# Designing a minibinder for a bacterial transcriptional regulator

A single lysine stands among the many leucines of this largely helical site on a transcriptional regulator from Gammaproteobacteria.

Target sequence: MDTKKYDRALQLEILNALMDADPSPLRKAQEDALIAKFSDYKQFVANAIYLERHGLIEKPFVVVSALSGSVDYVFNATACRLTEKGIDFLIGDEGLSSLLNVLVVRLHADTLEALQEVVNSSALPPEKKKGLLDKLKELPADSIKHLTLQLLTQGVLNLPHAVQLIQKALT

The starting binder has 70 residues and three helices: QRRSRRLTRRRVLALRQAADDPPPEDAEEAAAEALRIRDEPDISDEFREILEWLAAFFWLRALKDELRRQ

Predicted starting complex, target first:
Amino acid sequence: MDTKKYDRALQLEILNALMDADPSPLRKAQEDALIAKFSDYKQFVANAIYLERHGLIEKPFVVVSALSGSVDYVFNATACRLTEKGIDFLIGDEGLSSLLNVLVVRLHADTLEALQEVVNSSALPPEKKKGLLDKLKELPADSIKHLTLQLLTQGVLNLPHAVQLIQKALT
Amino acid sequence: QRRSRRLTRRRVLALRQAADDPPPEDAEEAAAEALRIRDEPDISDEFREILEWLAAFFWLRALKDELRRQ
Repeated sequence: MDTKKYDRALQLEILNALMDADPSPLRKAQEDALIAKFSDYKQFVANAIYLERHGLIEKPFVVVSALSGSVDYVFNATACRLTEKGIDFLIGDEGLSSLLNVLVVRLHADTLEALQEVVNSSALPPEKKKGLLDKLKELPADSIKHLTLQLLTQGVLNLPHAVQLIQKALT
Repeated sequence: QRRSRRLTRRRVLALRQAADDPPPEDAEEAAAEALRIRDEPDISDEFREILEWLAAFFWLRALKDELRRQ
């Protein structure tokens, strides 16, 4: 497979890293993690300058010239920021979808864990808890989401009622 | 409208950021806000799916916080 010099997914990595840190500059660890996603530093420079030229980020590099005539692009983590146009791009359809997709896997796992905590905190006998926990583990993600939305729509903020609804949904 | 879509998207980004630790001060209100945004007319099916996950997540956090008070 060919590695493209300009790559939309890699451009979004730059924008997302800057958004996660905003309004602060990237810390060294964040900078290193971002640059490591590129095939080499030249690719990082090309995509960052592309974003700068389109007005989405500002001040990505300090240009250092040697007496030999060589030119280095040194990443300017201290000053590099999203512009307002860059922020607006990220909150558009493509940018926002990219930011949120990383979370969906975490949100599913966290939601499942929380439902298991509700069951474990109940007064149910251990064998019934195990049965419910096993059934929760077998549910597809969409079913986990819908079960939790049922708790929300019924305004459930107490343990016995939440456990009752979980039992009803799973049995 | 374009301005309305931009405001809506900033609200979604704020909810996404609020899902990080530490938890939001009012997880119940965050869940309600996620559902209000989901029900707006210009929300794509993909964003609607994500907003339902955020609502579920915040509601369960509110329930867990209530359990800790008991």

All structures and binding effects here are computed, not measured. Each variant is built on, and compared with, the baseline: the best design so far.

## L60Q

What does L60Q do in the binder's third helix?

Prediction: It is expected to reduce affinity sharply. Leu60 rests against target Thr111, Ala114, Leu115 and Thr148, whereas the variant cannot be placed reliably. A polar amide probably suits this mostly nonpolar patch poorly. The baseline stays.

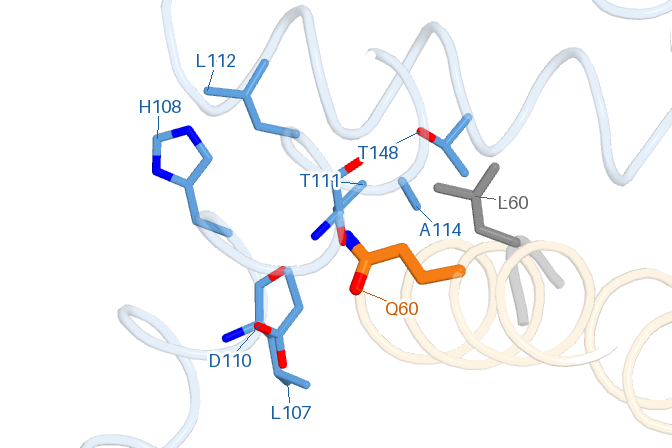
L60Q laid onto the baseline pose near target Thr111, Ala114 and Thr148, with the old side chain gray, the new one orange and target residues blue. Each close-up shows one of several predicted models, with close polar atoms joined by dashes; the text follows the consensus of the predictions, so the two can differ.

## R6Y, R9K and E66R

How do R6Y and R9K in the first helix fare alongside E66R in the third?

Prediction: The modelled interaction gets stronger. Position 6 trades a salt bridge with target Asp88 for a hydrogen bond to Asn16 and packing against Met19, Leu90 and Ile91. Position 9 loses its bridge to target Asp93, but hydrogen-bonds to the Gly92 backbone and meets Leu96. Position 66 only grazes target Leu157 either way. Binder Arg2 now pairs with target Asp88. No substitution can be credited alone, and all three enter the baseline.

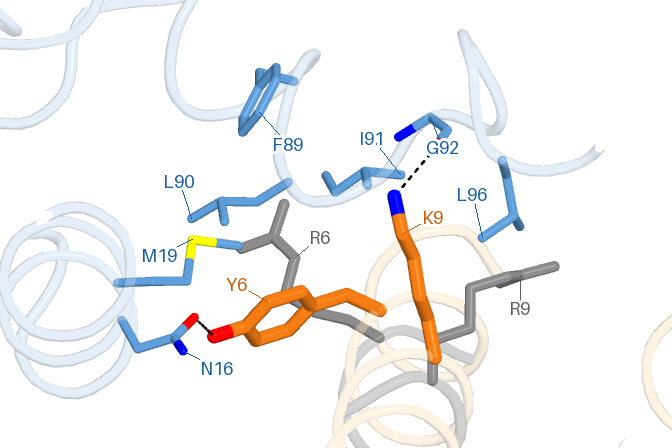
R6Y and R9K near target Asn16, Met19, Ile91 and Gly92, with the old binder laid onto the new pose.

## E46F, F57L and L67M

What follows from E46F, F57L and L67M, all in the third helix?

Prediction: This variant comes out behind. Phe46 still touches target Leu100 but cannot make glutamate's hydrogen bond to Ser97. Positions 57 and 67 keep their target partners, Leu107 and Asp110 for the former and Leu159 for the latter. The binder shifts, losing first-helix contacts. Blame cannot be apportioned, and none is kept.

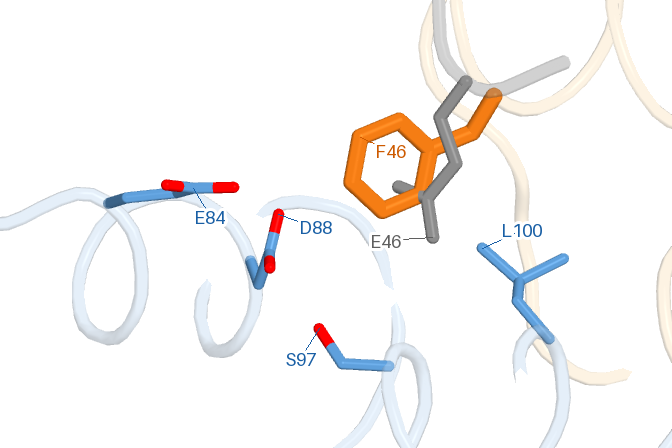
E46F near target Ser97 and Leu100, with the old binder laid onto the new pose.

## K9E

How does the charge reversal K9E affect the first helix?

Prediction: It is predicted to be damaging. Lys9's contacts with target Gly92 and Leu96 disappear, and in a shifted pose Glu9 lies near target Glu84 and Asp88. Repulsion between like charges is a likely cause. Lys9 stays.

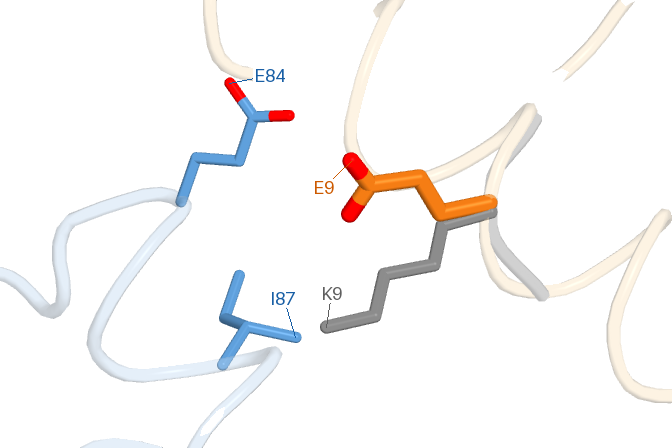
K9E near target Glu84 and Ile87, with the old binder laid onto the new pose.

## A55S

What happens when A55S adds a hydroxyl to the third helix?

Prediction: The modelled interaction gets weaker. Both residues merely brush target Leu149 and Leu152, although binder Arg68 loses a salt bridge with target Glu117. Local contacts explain little, but serine's lower helix propensity may matter. Ala55 remains.

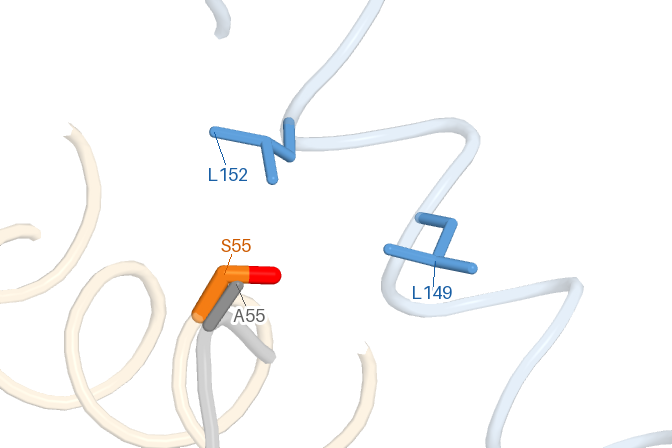
A55S beside target Leu149 and Leu152.

## L60A

What comes of shortening a third-helix side chain with L60A?

Prediction: It is expected to enhance affinity. Ala60 keeps only target Thr111 from leucine's partners. The binder shifts, and its Glu28, Ala31 and Ala56 gain contact with target Leu157, Leu152 and Lys145, respectively, while some first-helix contacts go. A small nonpolar residue may let the neighboring surfaces settle together. L60A joins the baseline.

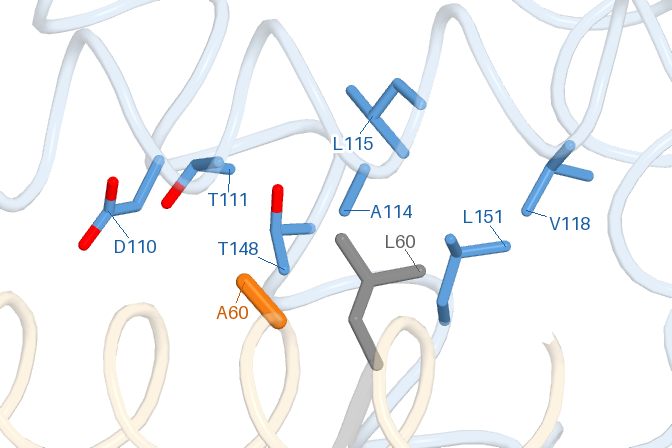
L60A among target Thr111, Ala114, Leu115 and Thr148.

## A60T

How does A60T compare at the same position?

Prediction: Threonine comes out behind. It touches target Ala114 instead of Thr111. Binder Ala56 loses target Lys145 and Leu149, and binder Trp59 loses target Gly155. Taken with leucine and glutamine, this suggests that both bulk and polarity are costly here. Ala60 stays.

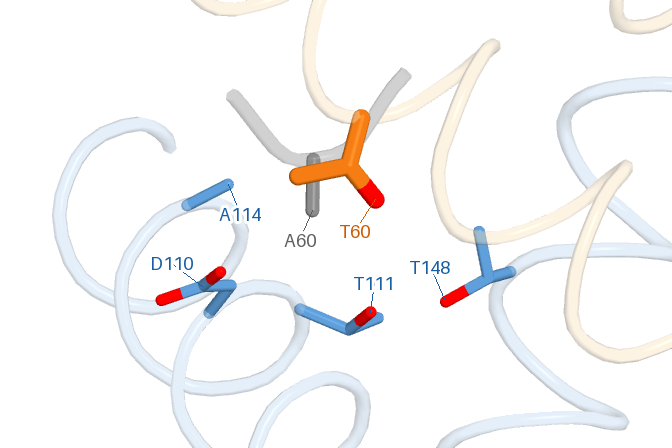
A60T near target Thr111 and Ala114.

## L54V

What is the effect of L54V in the third helix?

Prediction: It is expected to reduce affinity. Leu54 lightly touches target Leu107, while valine finds no lasting partner. The pose moves, and binder Trp59 loses a hydrogen bond to the target's Val156 backbone. Shorter and beta-branched, valine may support the helix less well. Leu54 is retained.

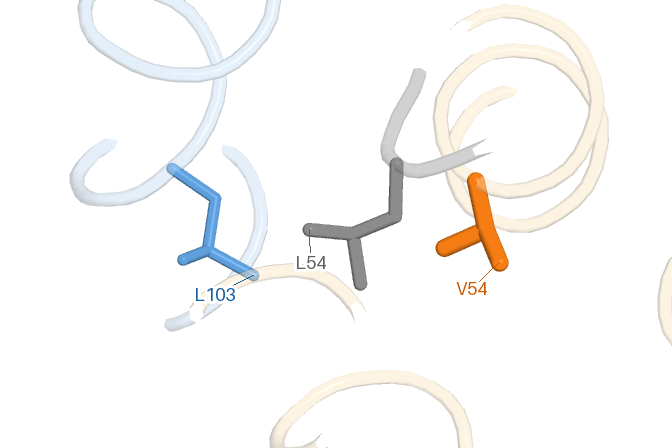
L54V near target Leu103.

## A31F

How does the second helix respond to A31F?

Prediction: The modelled interaction weakens. Both residues lie against target Leu152. Binder Arg68 gains a bridge to target Glu117, but binder Glu28 and Trp59 lose target Leu157 and Gly155, respectively. The ring may crowd its neighbors. The baseline keeps Ala31.

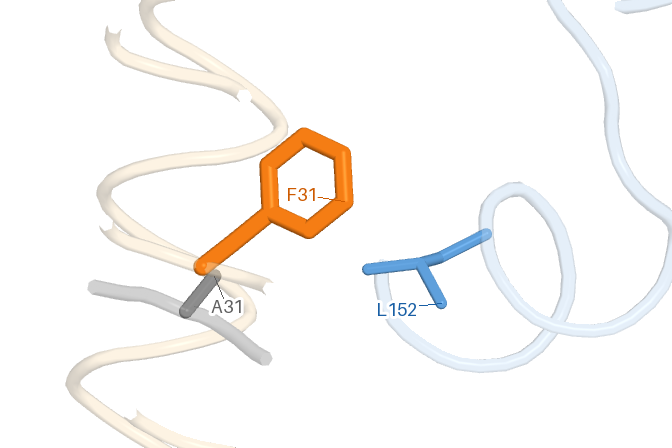
A31F beside target Leu152.

## E52Q, A55R and K64D

What do E52Q, A55R and K64D do together in the third helix?

Prediction: They are predicted to be severely damaging, leaving no dependable pose. In the baseline, Glu52 pairs with target Lys145, Ala55 skims target Leu149 and Leu152, and Lys64 touches target Ala114. A lost salt bridge, added bulk, or an aspartate near the target's acidic residues could each contribute. None is carried forward.

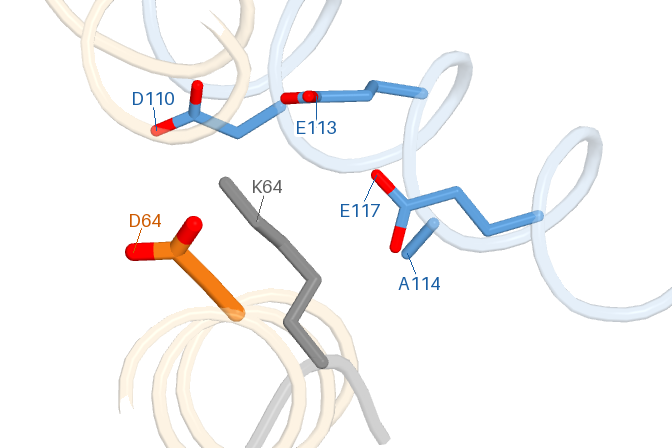
K64D laid onto the baseline pose near target Asp110, Glu113, Ala114 and Glu117.

## E49D

Does E49D, a shorter acid in the third helix, change anything?

Prediction: It is predicted to be tolerated, with about the same affinity. Either acid bridges to target Lys145 while lying near the like-charged Asp142, so the length difference seems unimportant. Glu49 stays.

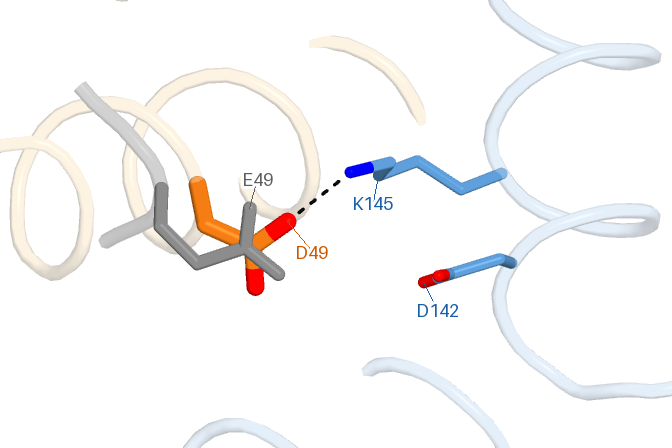
E49D near target Asp142 and Lys145.

## A55G

What happens when A55G removes a third-helix methyl group?

Prediction: The variant comes out far behind and has no reliable pose. Alanine's faint contact with target Leu149 and Leu152 hardly explains this. Glycine favors helices even less than serine does, so helix stability could account for both results. Ala55 remains.

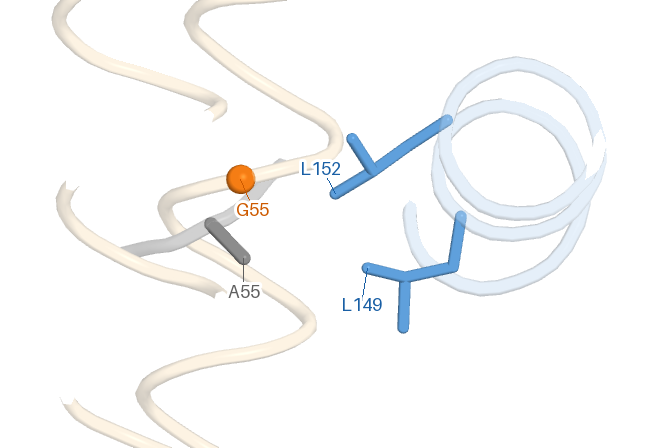
A55G laid onto the baseline pose beside target Leu149 and Leu152.

## A62L

How does A62L fare in the third helix?

Prediction: The modelled interaction is essentially unchanged. Leucine presses against target Leu157, which alanine only grazes, but binder Glu28 loses that same partner. The first helix also gains contacts, without net benefit. One Leu157 contact may simply replace another. Ala62 stays.

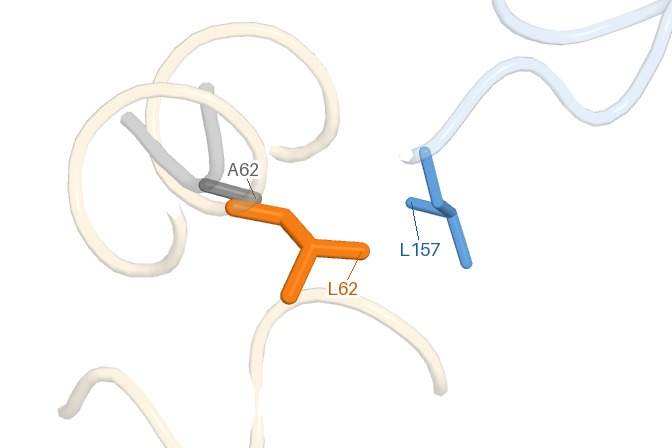
A62L beside target Leu157.

## E52M

What does E52M, removing a third-helix charge, do?

Prediction: It is expected to reduce affinity. Methionine keeps the contact with target Leu149 but loses both the packing and the salt bridge with Lys145. Binder Ala31 also parts from target Leu152. The charge pair probably matters, so Glu52 remains.

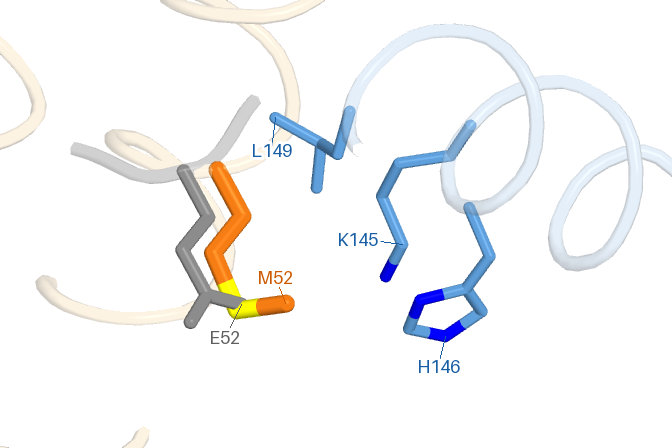
E52M near target Lys145, His146 and Leu149.

## A19I

What results from A19I in the first helix?

Prediction: It is predicted to be advantageous. Ala19 has no consistent target contact, whereas isoleucine reaches target Leu107. Binder Arg2, Leu13 and Arg16 also gain packing against target Ile91, Leu96 and Leu100, respectively. The larger hydrophobe plausibly helps seat this helix. A19I enters the baseline.

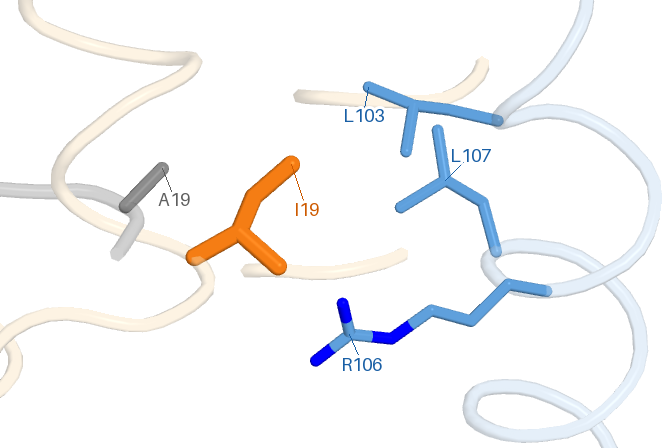
A19I near target Leu103, Arg106 and Leu107.

## The resulting design

The best design carries R6Y, R9K, A19I, L60A and E66R. It comes out far ahead of the start in the prediction, with a confidently modelled interface.

Final sequence: QRRSRYLTKRRVLALRQAIDDPPPEDAEEAAAEALRIRDEPDISDEFREILEWLAAFFWARALKDRLRRQ

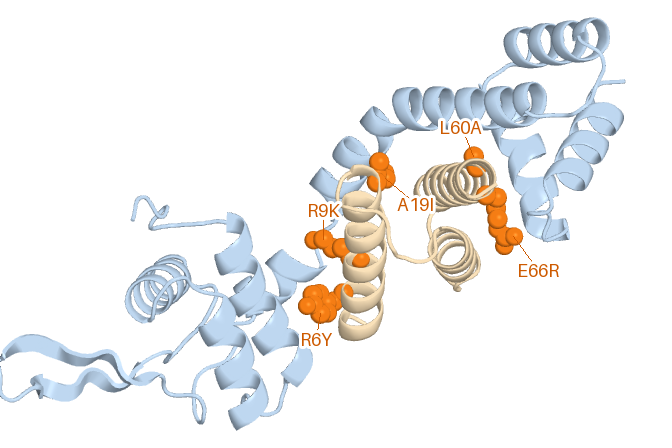
The final complex, with the target pale blue, the binder pale orange and side chains that differ from the start as orange spheres.

## What this target wants

The predictions favor an aromatic core on the binder's third helix. Trp53 lies against target Val104, Leu107, His108, Ala141 and Lys145, and Trp59 against target Thr148, Leu151, Leu152 and Gly155 through Leu157, though neither tryptophan is varied here. Around them, the models prefer leucine at binder position 54, alanine at 31, 55 and 60, and acids at 49 and 52 facing target Lys145.

On the first helix, the favored design has Tyr6 against target Asn16 and Met19, Lys9 at the target's Gly92 backbone, and hydrophobic Ile19 on target Leu107. The predictions argue against an acid at binder position 9, a large ring at 31, an uncharged residue at 52, helix-weakening residues at 54 or 55, and bulk or polarity at 60.